The target was a formyltransferase family protein from Aliarcobacter skirrowii, possibly a single domain of it: MKKIEDNMLKTFPNKIINTHPAILPSIYGGAGMYGHFVHEAVVKNGEKKSGVTIHYVNENYDEGEKILIKELELSSNETVKTLENRIKELEKVAIVEAFKRVLES

The starting binder was a nanobody (VHH) of 122 residues: QVQLVESGGGVVQAGGSLRLSCAASGSTFNGDYMAWYRQAPGNVRRLVAAIIEISDYTNYEDSVRGRFTISRDNAENTVSLQMNSLKPEDTAIYYCNVFRGIGGGWILLGSWGQGTQVTVSS

Co-folded model of the target and the binder:
Amino acid sequence: MKKIEDNMLKTFPNKIINTHPAILPSIYGGAGMYGHFVHEAVVKNGEKKSGVTIHYVNENYDEGEKILIKELELSSNETVKTLENRIKELEKVAIVEAFKRVLES
Amino acid sequence: QVQLVESGGGVVQAGGSLRLSCAASGSTFNGDYMAWYRQAPGNVRRLVAAIIEISDYTNYEDSVRGRFTISRDNAENTVSLQMNSLKPEDTAIYYCNVFRGIGGGWILLGSWGQGTQVTVSS
């Protein structure tokens, strides 16, 4: 895994992009913050907002240059499942806009 | 390294139709993002339509919504752009490009090709 990732970074410099299901920088990035664990933490902590962050990948996954951040506000009755679904839909929109910026620049 | 080849362009009168095709070799479209861009003379290349294969999500520039349809053929490893009700302002060189999905991330695989010219006469 690590060896393959290192080879990809050397083979595709500045061509690897990550989508993260939270607003970054924040405590919702880094080790252990992936998938539904992000949404569990956001809801448990009583956050008012969440989102999607799209960024280039460098040596440190969540520290590459940001391409865009899309935010949404949690509803008063937000659950982990509803938030996860809303973030997945937001990811689709965010990906298209991010790739538009990357390919148009 | 994905080699992308655009085809299907030509000259057509306003109100006509064309179908563009983009072939990708050496790669599958599993989880891929495919997009069509266009560049009119003197302008930057701009997004026209995009599709994310795994979710069947599509997105269109406002000026082409309802007239253009992006679609995929996984068996032929191609993506197409059906262009109906063409207008002179659709005149441009059309290009495609691809990102490969890699488990939460994406890799830009394609280099811009030569494109395919679409010319719409009034």

The site had two parts. A target helix presented Ile95, Val96, Phe99 and Leu103, a hydrophobic face bordered by Lys92, Lys100 and Glu104. Beside it, the target segment from Lys15 to Thr19, mostly strand, offered backbone groups for hydrogen bonding. The nanobody covered the helix with side chains from its three CDR loops and its framework, while Gly104, Trp106 and Leu108 of CDR3 paired backbone to backbone with target Thr19, Ile17 and Lys15, respectively.

Nothing here was measured: all structures were predicted, and every statement about binding was inferred from them. Residues are numbered sequentially along each chain, not by an antibody scheme. Each step made one substitution in the parent sequence, meaning the best design up to that point, and was judged against it.

The first step, Tyr33→Leu in CDR1, was predicted to be deleterious. The tyrosine had rested against target Val96 and Phe99, in the middle of the helix face. Leucine kept the hydrophobic character but gave up the ring's reach and flat surface, which may matter beside a phenylalanine. The variant could not be placed reliably on the target, so its own contacts were unknown.

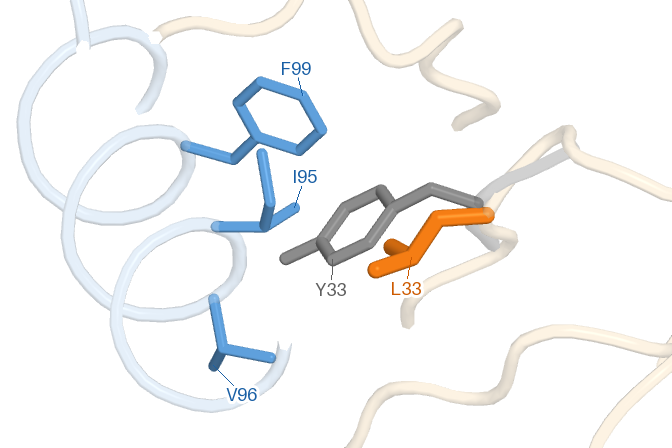
Tyr33→Leu laid onto the parent's pose, with the old side chain in gray, the new one in orange, and target Ile95, Val96 and Phe99 in blue. Each close-up shows one of several predicted models, with close polar atoms joined by dashes; some don't hold up in repeat predictions, and the text doesn't count them.

For Tyr33→Asp, the prediction was strongly deleterious. No dependable pose emerged, but a short, charged side chain is a poor match for target Val96 and Phe99. The likely cost was twofold: the ring's packing was gone, and a carboxylate would have to shed water against a nonpolar surface.

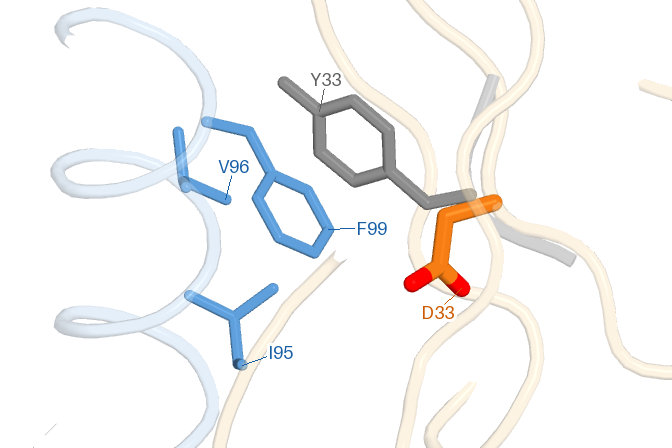
Tyr33→Asp laid onto the parent's pose, beside target Ile95, Val96 and Phe99.

Ala50→Thr, in CDR2, was predicted to be deleterious. The alanine had only grazed target Val96, and the threonine variant had no trustworthy placement. A light contact does not always mean spare room, and the branched, partly polar threonine may have been a poor fit for this space.

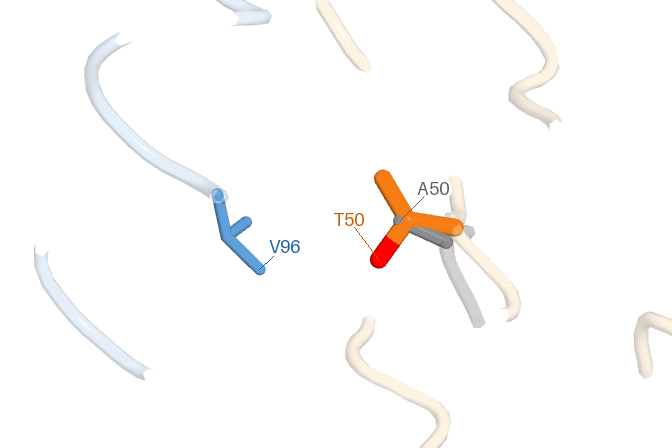
Ala50→Thr with target Val96.

The substitution Tyr33→Trp came out as deleterious in the prediction. Tryptophan preserved an aromatic surface for target Val96 and Phe99, yet the modelled complex was uncertain. Aromaticity alone therefore seemed insufficient, perhaps because the larger double ring could not sit where tyrosine had.

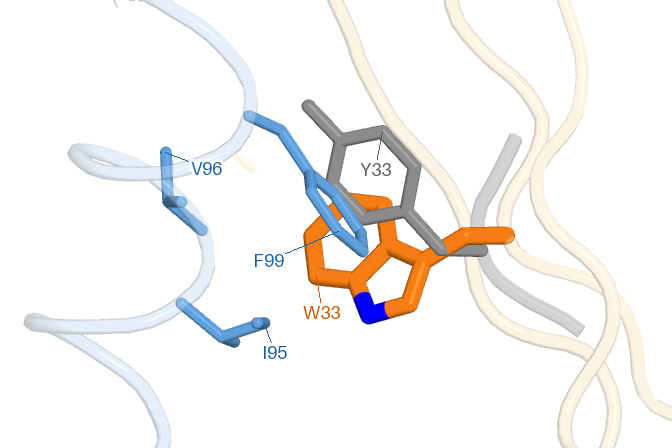
Tyr33→Trp near target Ile95, Val96 and Phe99.

Tyr33→Glu was predicted to be strongly deleterious. Glutamate reaches farther than aspartate but would bring the same charge to target Val96 and Phe99, and it too left the pose unresolved. Both acids fared worse than leucine or tryptophan, suggesting that negative charge added a penalty beyond the loss of tyrosine's shape.

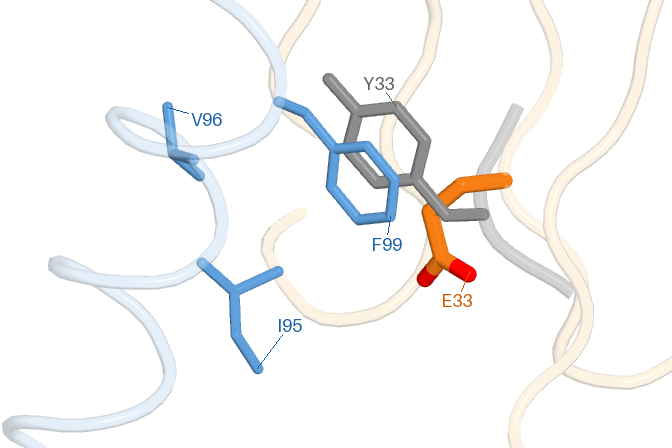
Tyr33→Glu near target Ile95, Val96 and Phe99.

In CDR3, Gly104→Ser was predicted to be neutral. The glycine had hydrogen-bonded to target Thr19 through its backbone. Serine kept that arrangement and added a hydrogen bond to target Asn18, while binder Phe99 lost contact with target Ile17. The changes may have offset each other, or the new bond may have been worth little more than one to water. The parent sequence kept its glycine.

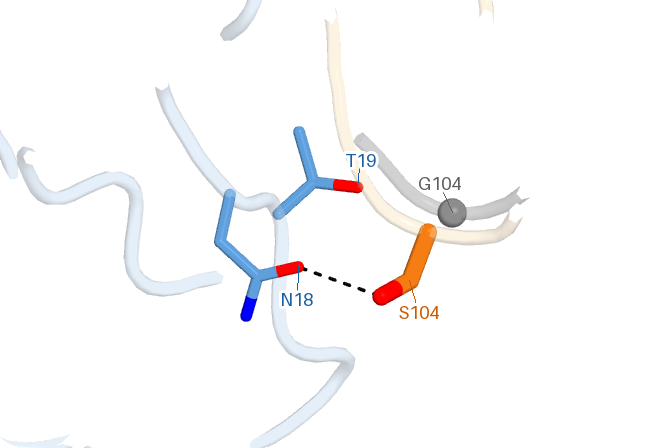
Gly104→Ser alongside target Asn18 and Thr19.

Asn59→Ile, in CDR2, was computed to be strongly deleterious. The asparagine had lain against target Val96, so a hydrophobic replacement might seem a natural match, but the variant found no reliable position on the target. Isoleucine's branching close to the backbone, or the loss of a polar end, could have been responsible.

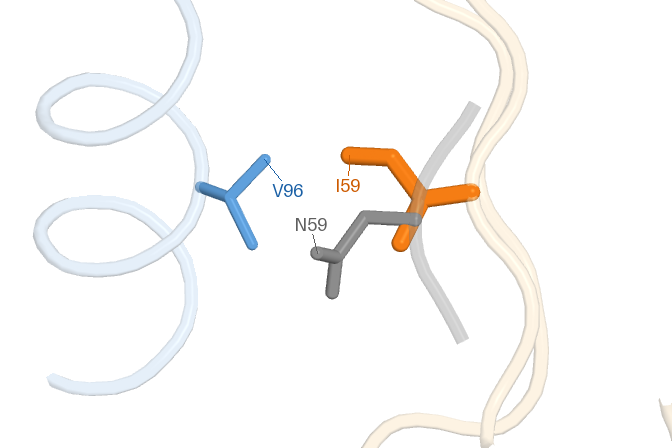
Asn59→Ile with target Val96.

At the same position, Asn59→Glu was predicted to be neutral and was not adopted. Glutamate touched target Val96 as asparagine had. Both residues begin with an unbranched methylene and end in a polar group, so they could plausibly lean on the valine while keeping their tips in water. The charge that fared badly at binder position 33 was tolerated here, next to the same target residue.

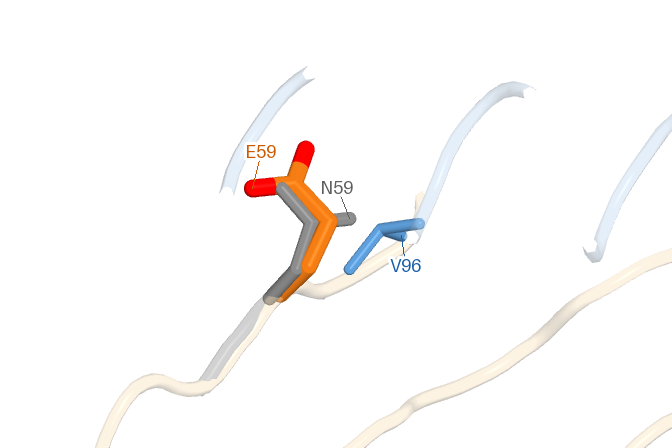
Asn59→Glu with target Val96.

The prediction for Ser55→Thr in CDR2 was neutral. Either side chain lay against target Lys92 at the edge of the site, and in the variant binder Ile52 also reached that lysine. Threonine retained the hydroxyl and added a methyl group, a conservative change that brought no evident advantage, so serine stayed.

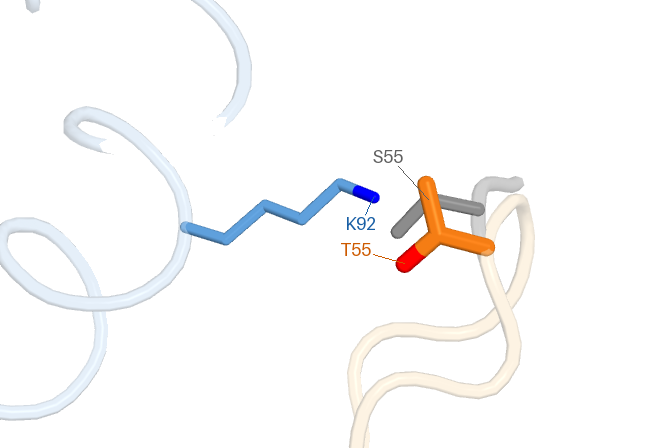
Ser55→Thr beside target Lys92.

Tyr33→Ile was predicted to be deleterious. With no well-defined pose, there was no telling how much of the contact with target Val96 and Phe99 survived. As with leucine, a compact aliphatic group probably could not reproduce the broad face of the ring.

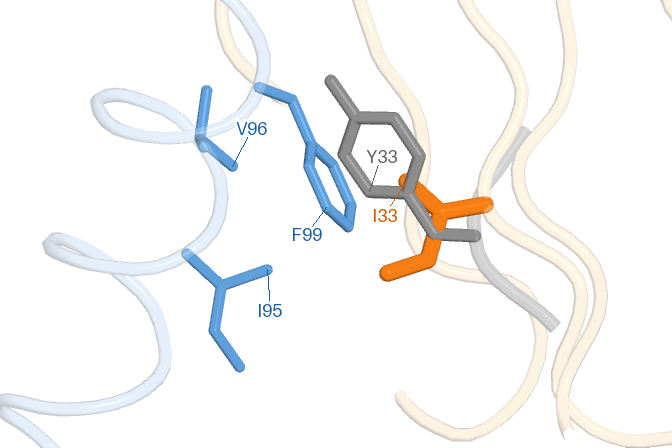
Tyr33→Ile near target Ile95, Val96 and Phe99.

With Tyr33→Met, the computed effect was again deleterious. Methionine is flexible and often adapts to hydrophobic surfaces such as target Val96 and Phe99, but this variant also lacked a convincing placement. Aliphatic, acidic and larger aromatic replacements had all fallen short, pointing to a fairly specific fit for tyrosine.

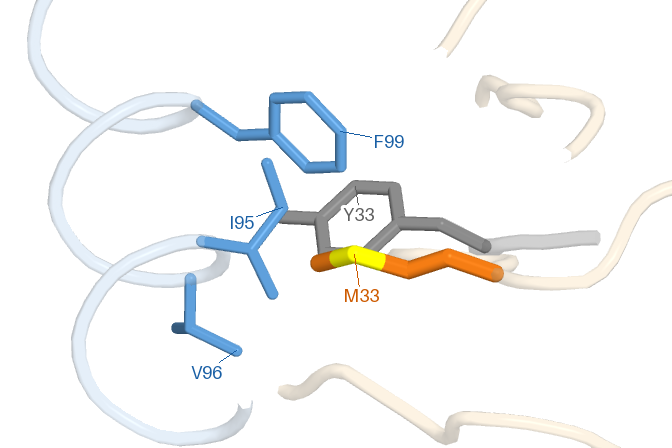
Tyr33→Met near target Ile95, Val96 and Phe99.

Leu109→Phe, in CDR3, was predicted to be neutral. The leucine had only brushed target Phe12, and the new ring formed no lasting contact with the target at all. Extra hydrophobic surface presumably offered little without a partner to cover it.

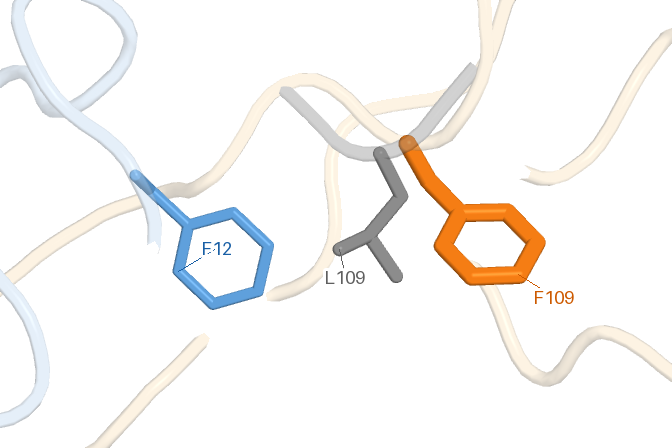
Leu109→Phe with target Phe12.

At the base of CDR3, Asn97→Tyr was also neutral in the prediction. Both side chains lay against target Leu103. In the variant, binder Leu108 left that leucine and packed against target Lys15, so the larger ring appeared to redistribute packing more than add to it. The starting design remained the parent sequence.

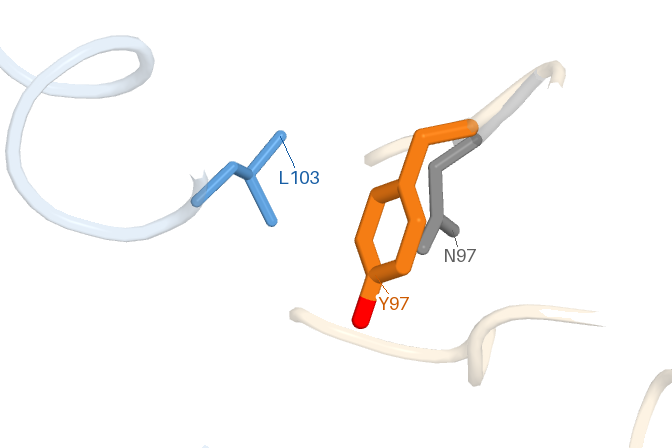
Asn97→Tyr beside target Leu103.

Leu109→Pro was predicted to be strongly beneficial and was carried into the parent sequence. Proline gave up leucine's faint touch on target Phe12 and made no persistent target contact itself. Its neighbor, binder Leu108, however, now packed against target Lys15 and Ile17. Elsewhere, binder Tyr37 lost its hydrogen bond to the backbone of target Phe99 and its contact with target Glu104, and binder Phe99 parted from target Ile17.

Since neither phenylalanine nor proline at position 109 engaged the target, the difference between them probably lay in the backbone. Proline's ring restricts backbone rotation and may have held CDR3 in a shape suited to the target strand, outweighing the lost contacts.

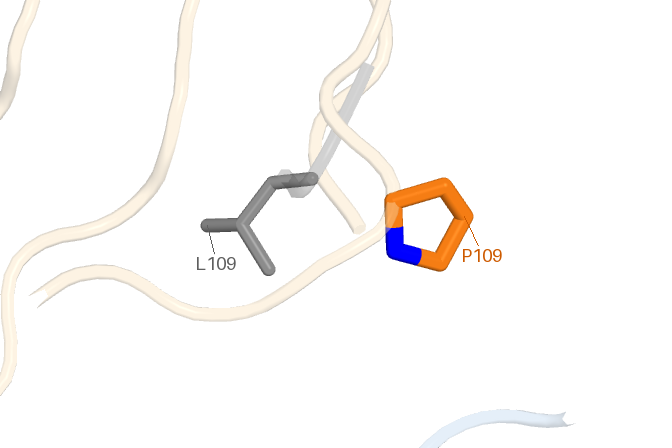
Leu109→Pro, with the old binder laid onto the new pose and no target residue near enough to be drawn.

On this new parent sequence, Ile102→Leu in CDR3 was predicted to be deleterious. The isoleucine now rested on target Ile16. Leucine kept that contact and also reached target Met8, while binder Tyr37 regained its hydrogen bond to the backbone of target Phe99. These gains did not explain the result, a reminder that more contacts need not mean a better design. Isoleucine was retained.

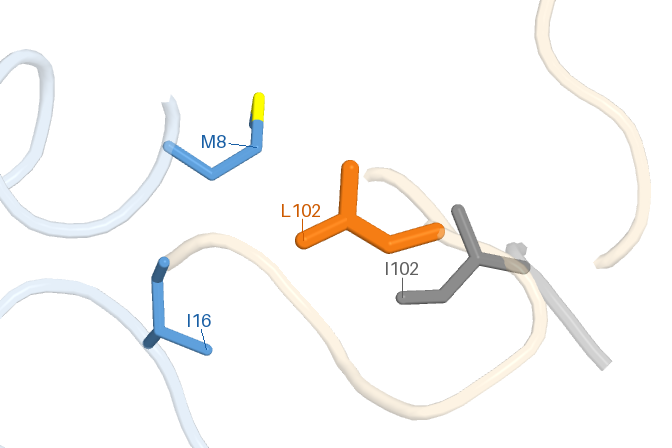
Ile102→Leu with target Met8 and Ile16.

For Tyr57→Gln in CDR2, the predicted effect was strongly deleterious. The tyrosine had spread across target Lys92, Val93 and Val96, whereas glutamine kept no consistent hold on the target. A broad ring can cover both valines and the hydrocarbon stem of the lysine, which a narrow, polar side chain presumably could not. A new contact between binder Trp106 and target Ile17 did not make up the difference.

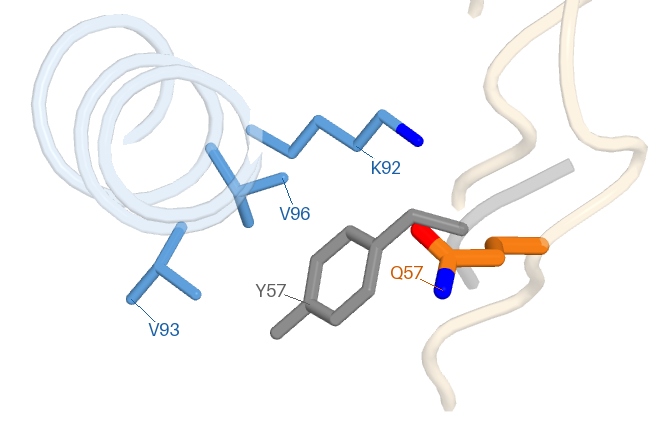
Tyr57→Gln near target Lys92, Val93 and Val96.

Gly105→Leu, in CDR3, was predicted to be beneficial and joined Pro109 in the parent sequence. Glycine, having no side chain, had only skimmed target Ile17 and Asn18. Leucine packed against target Ile16 and Asn18, whose side chains, two apart in a strand, point to the same side. The adjacent binder Trp106 also gained packing with target Ile17 and a hydrogen bond to target Thr19. The benefit probably came from covering unused surface on the strand and seating this stretch of CDR3 more closely.

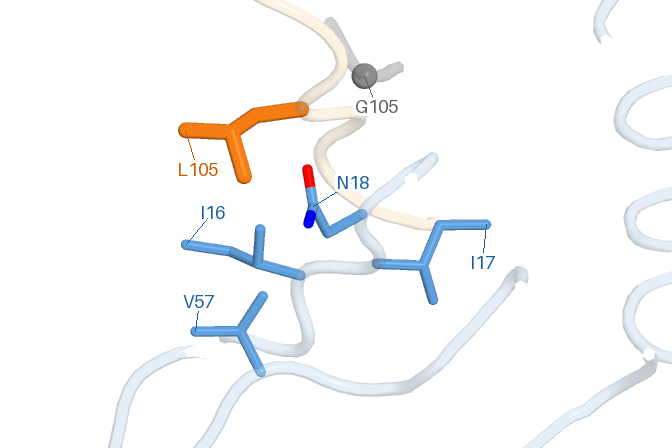
Gly105→Leu alongside target Ile16, Ile17, Asn18 and Val57.

At the far end of CDR3, Ser111→Asn was computed to be strongly deleterious. Neither side chain stayed in contact with the target, and the losses appeared elsewhere. Binder Leu105 came away from target Ile16, framework Val44 left target Ser105, and framework Arg45 lost its hydrogen bond to the backbone of target Leu103. The bulkier amide may have disturbed the base of the loop and shifted how the nanobody sat, so that a residue outside the interface still affected it.

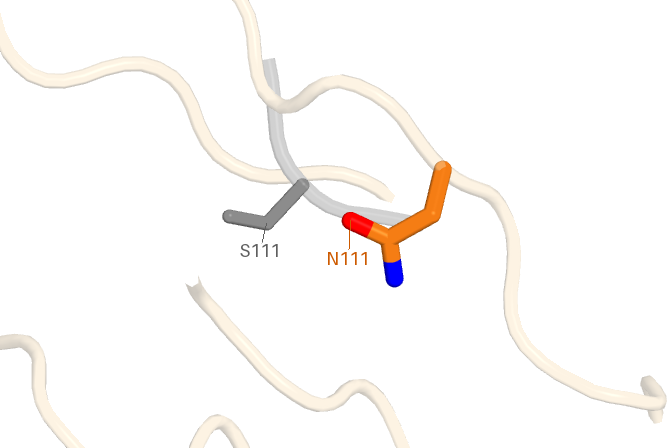
Ser111→Asn, with the old binder laid onto the new pose and no target residue close enough to show.

The best design overall was Gly105→Leu + Leu109→Pro. It was predicted to be far better than the starting nanobody, and its interface was modelled with confidence. Its sequence was: QVQLVESGGGVVQAGGSLRLSCAASGSTFNGDYMAWYRQAPGNVRRLVAAIIEISDYTNYEDSVRGRFTISRDNAENTVSLQMNSLKPEDTAIYYCNVFRGIGGLWILPGSWGQGTQVTVSS

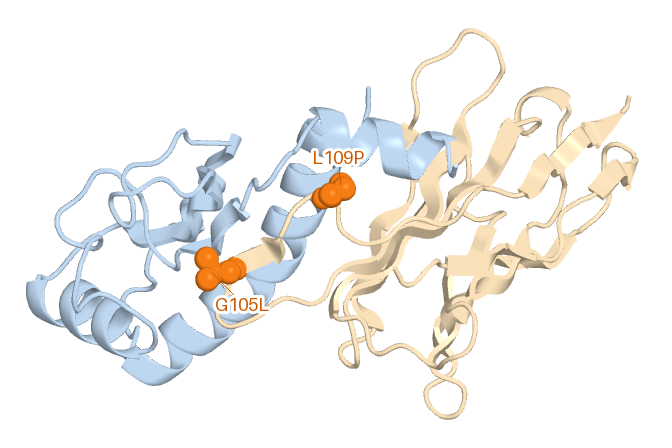
The whole final complex, with the target in pale blue, the binder in pale orange, and the side chains from Gly105→Leu + Leu109→Pro as orange spheres.

Against this target, the predictions favored a binder that covered the hydrophobic helix face and paired with the neighboring strand. On the helix, they favored binder Tyr33 over target Val96 and Phe99, and binder Tyr57 over target Lys92, Val93 and Val96. Nearby, binder position 50 did better with small alanine than with threonine, and position 59 suited a polar-tipped side chain, asparagine or glutamate. In the final model, binder Tyr37, Phe99 and Trp112 surrounded target Leu103, and binder Arg46 formed a salt bridge with target Glu104, though no substitution tested these.

Along the strand, the predictions favored keeping the backbone hydrogen bonds from binder positions 104, 106 and 108, with the nonpolar side chains of Trp106 and Leu108 bridging strand and helix. They preferred leucine at 105 to cover target Ile16 and Asn18, isoleucine at 102, and proline at 109, probably to shape the loop. The substitutions tried at binder positions 55, 97 and 104 were tolerated without gain. The predictions argued against every replacement tried for Tyr33, above all the acidic ones, and strongly against isoleucine at 59, glutamine at 57 and asparagine at 111.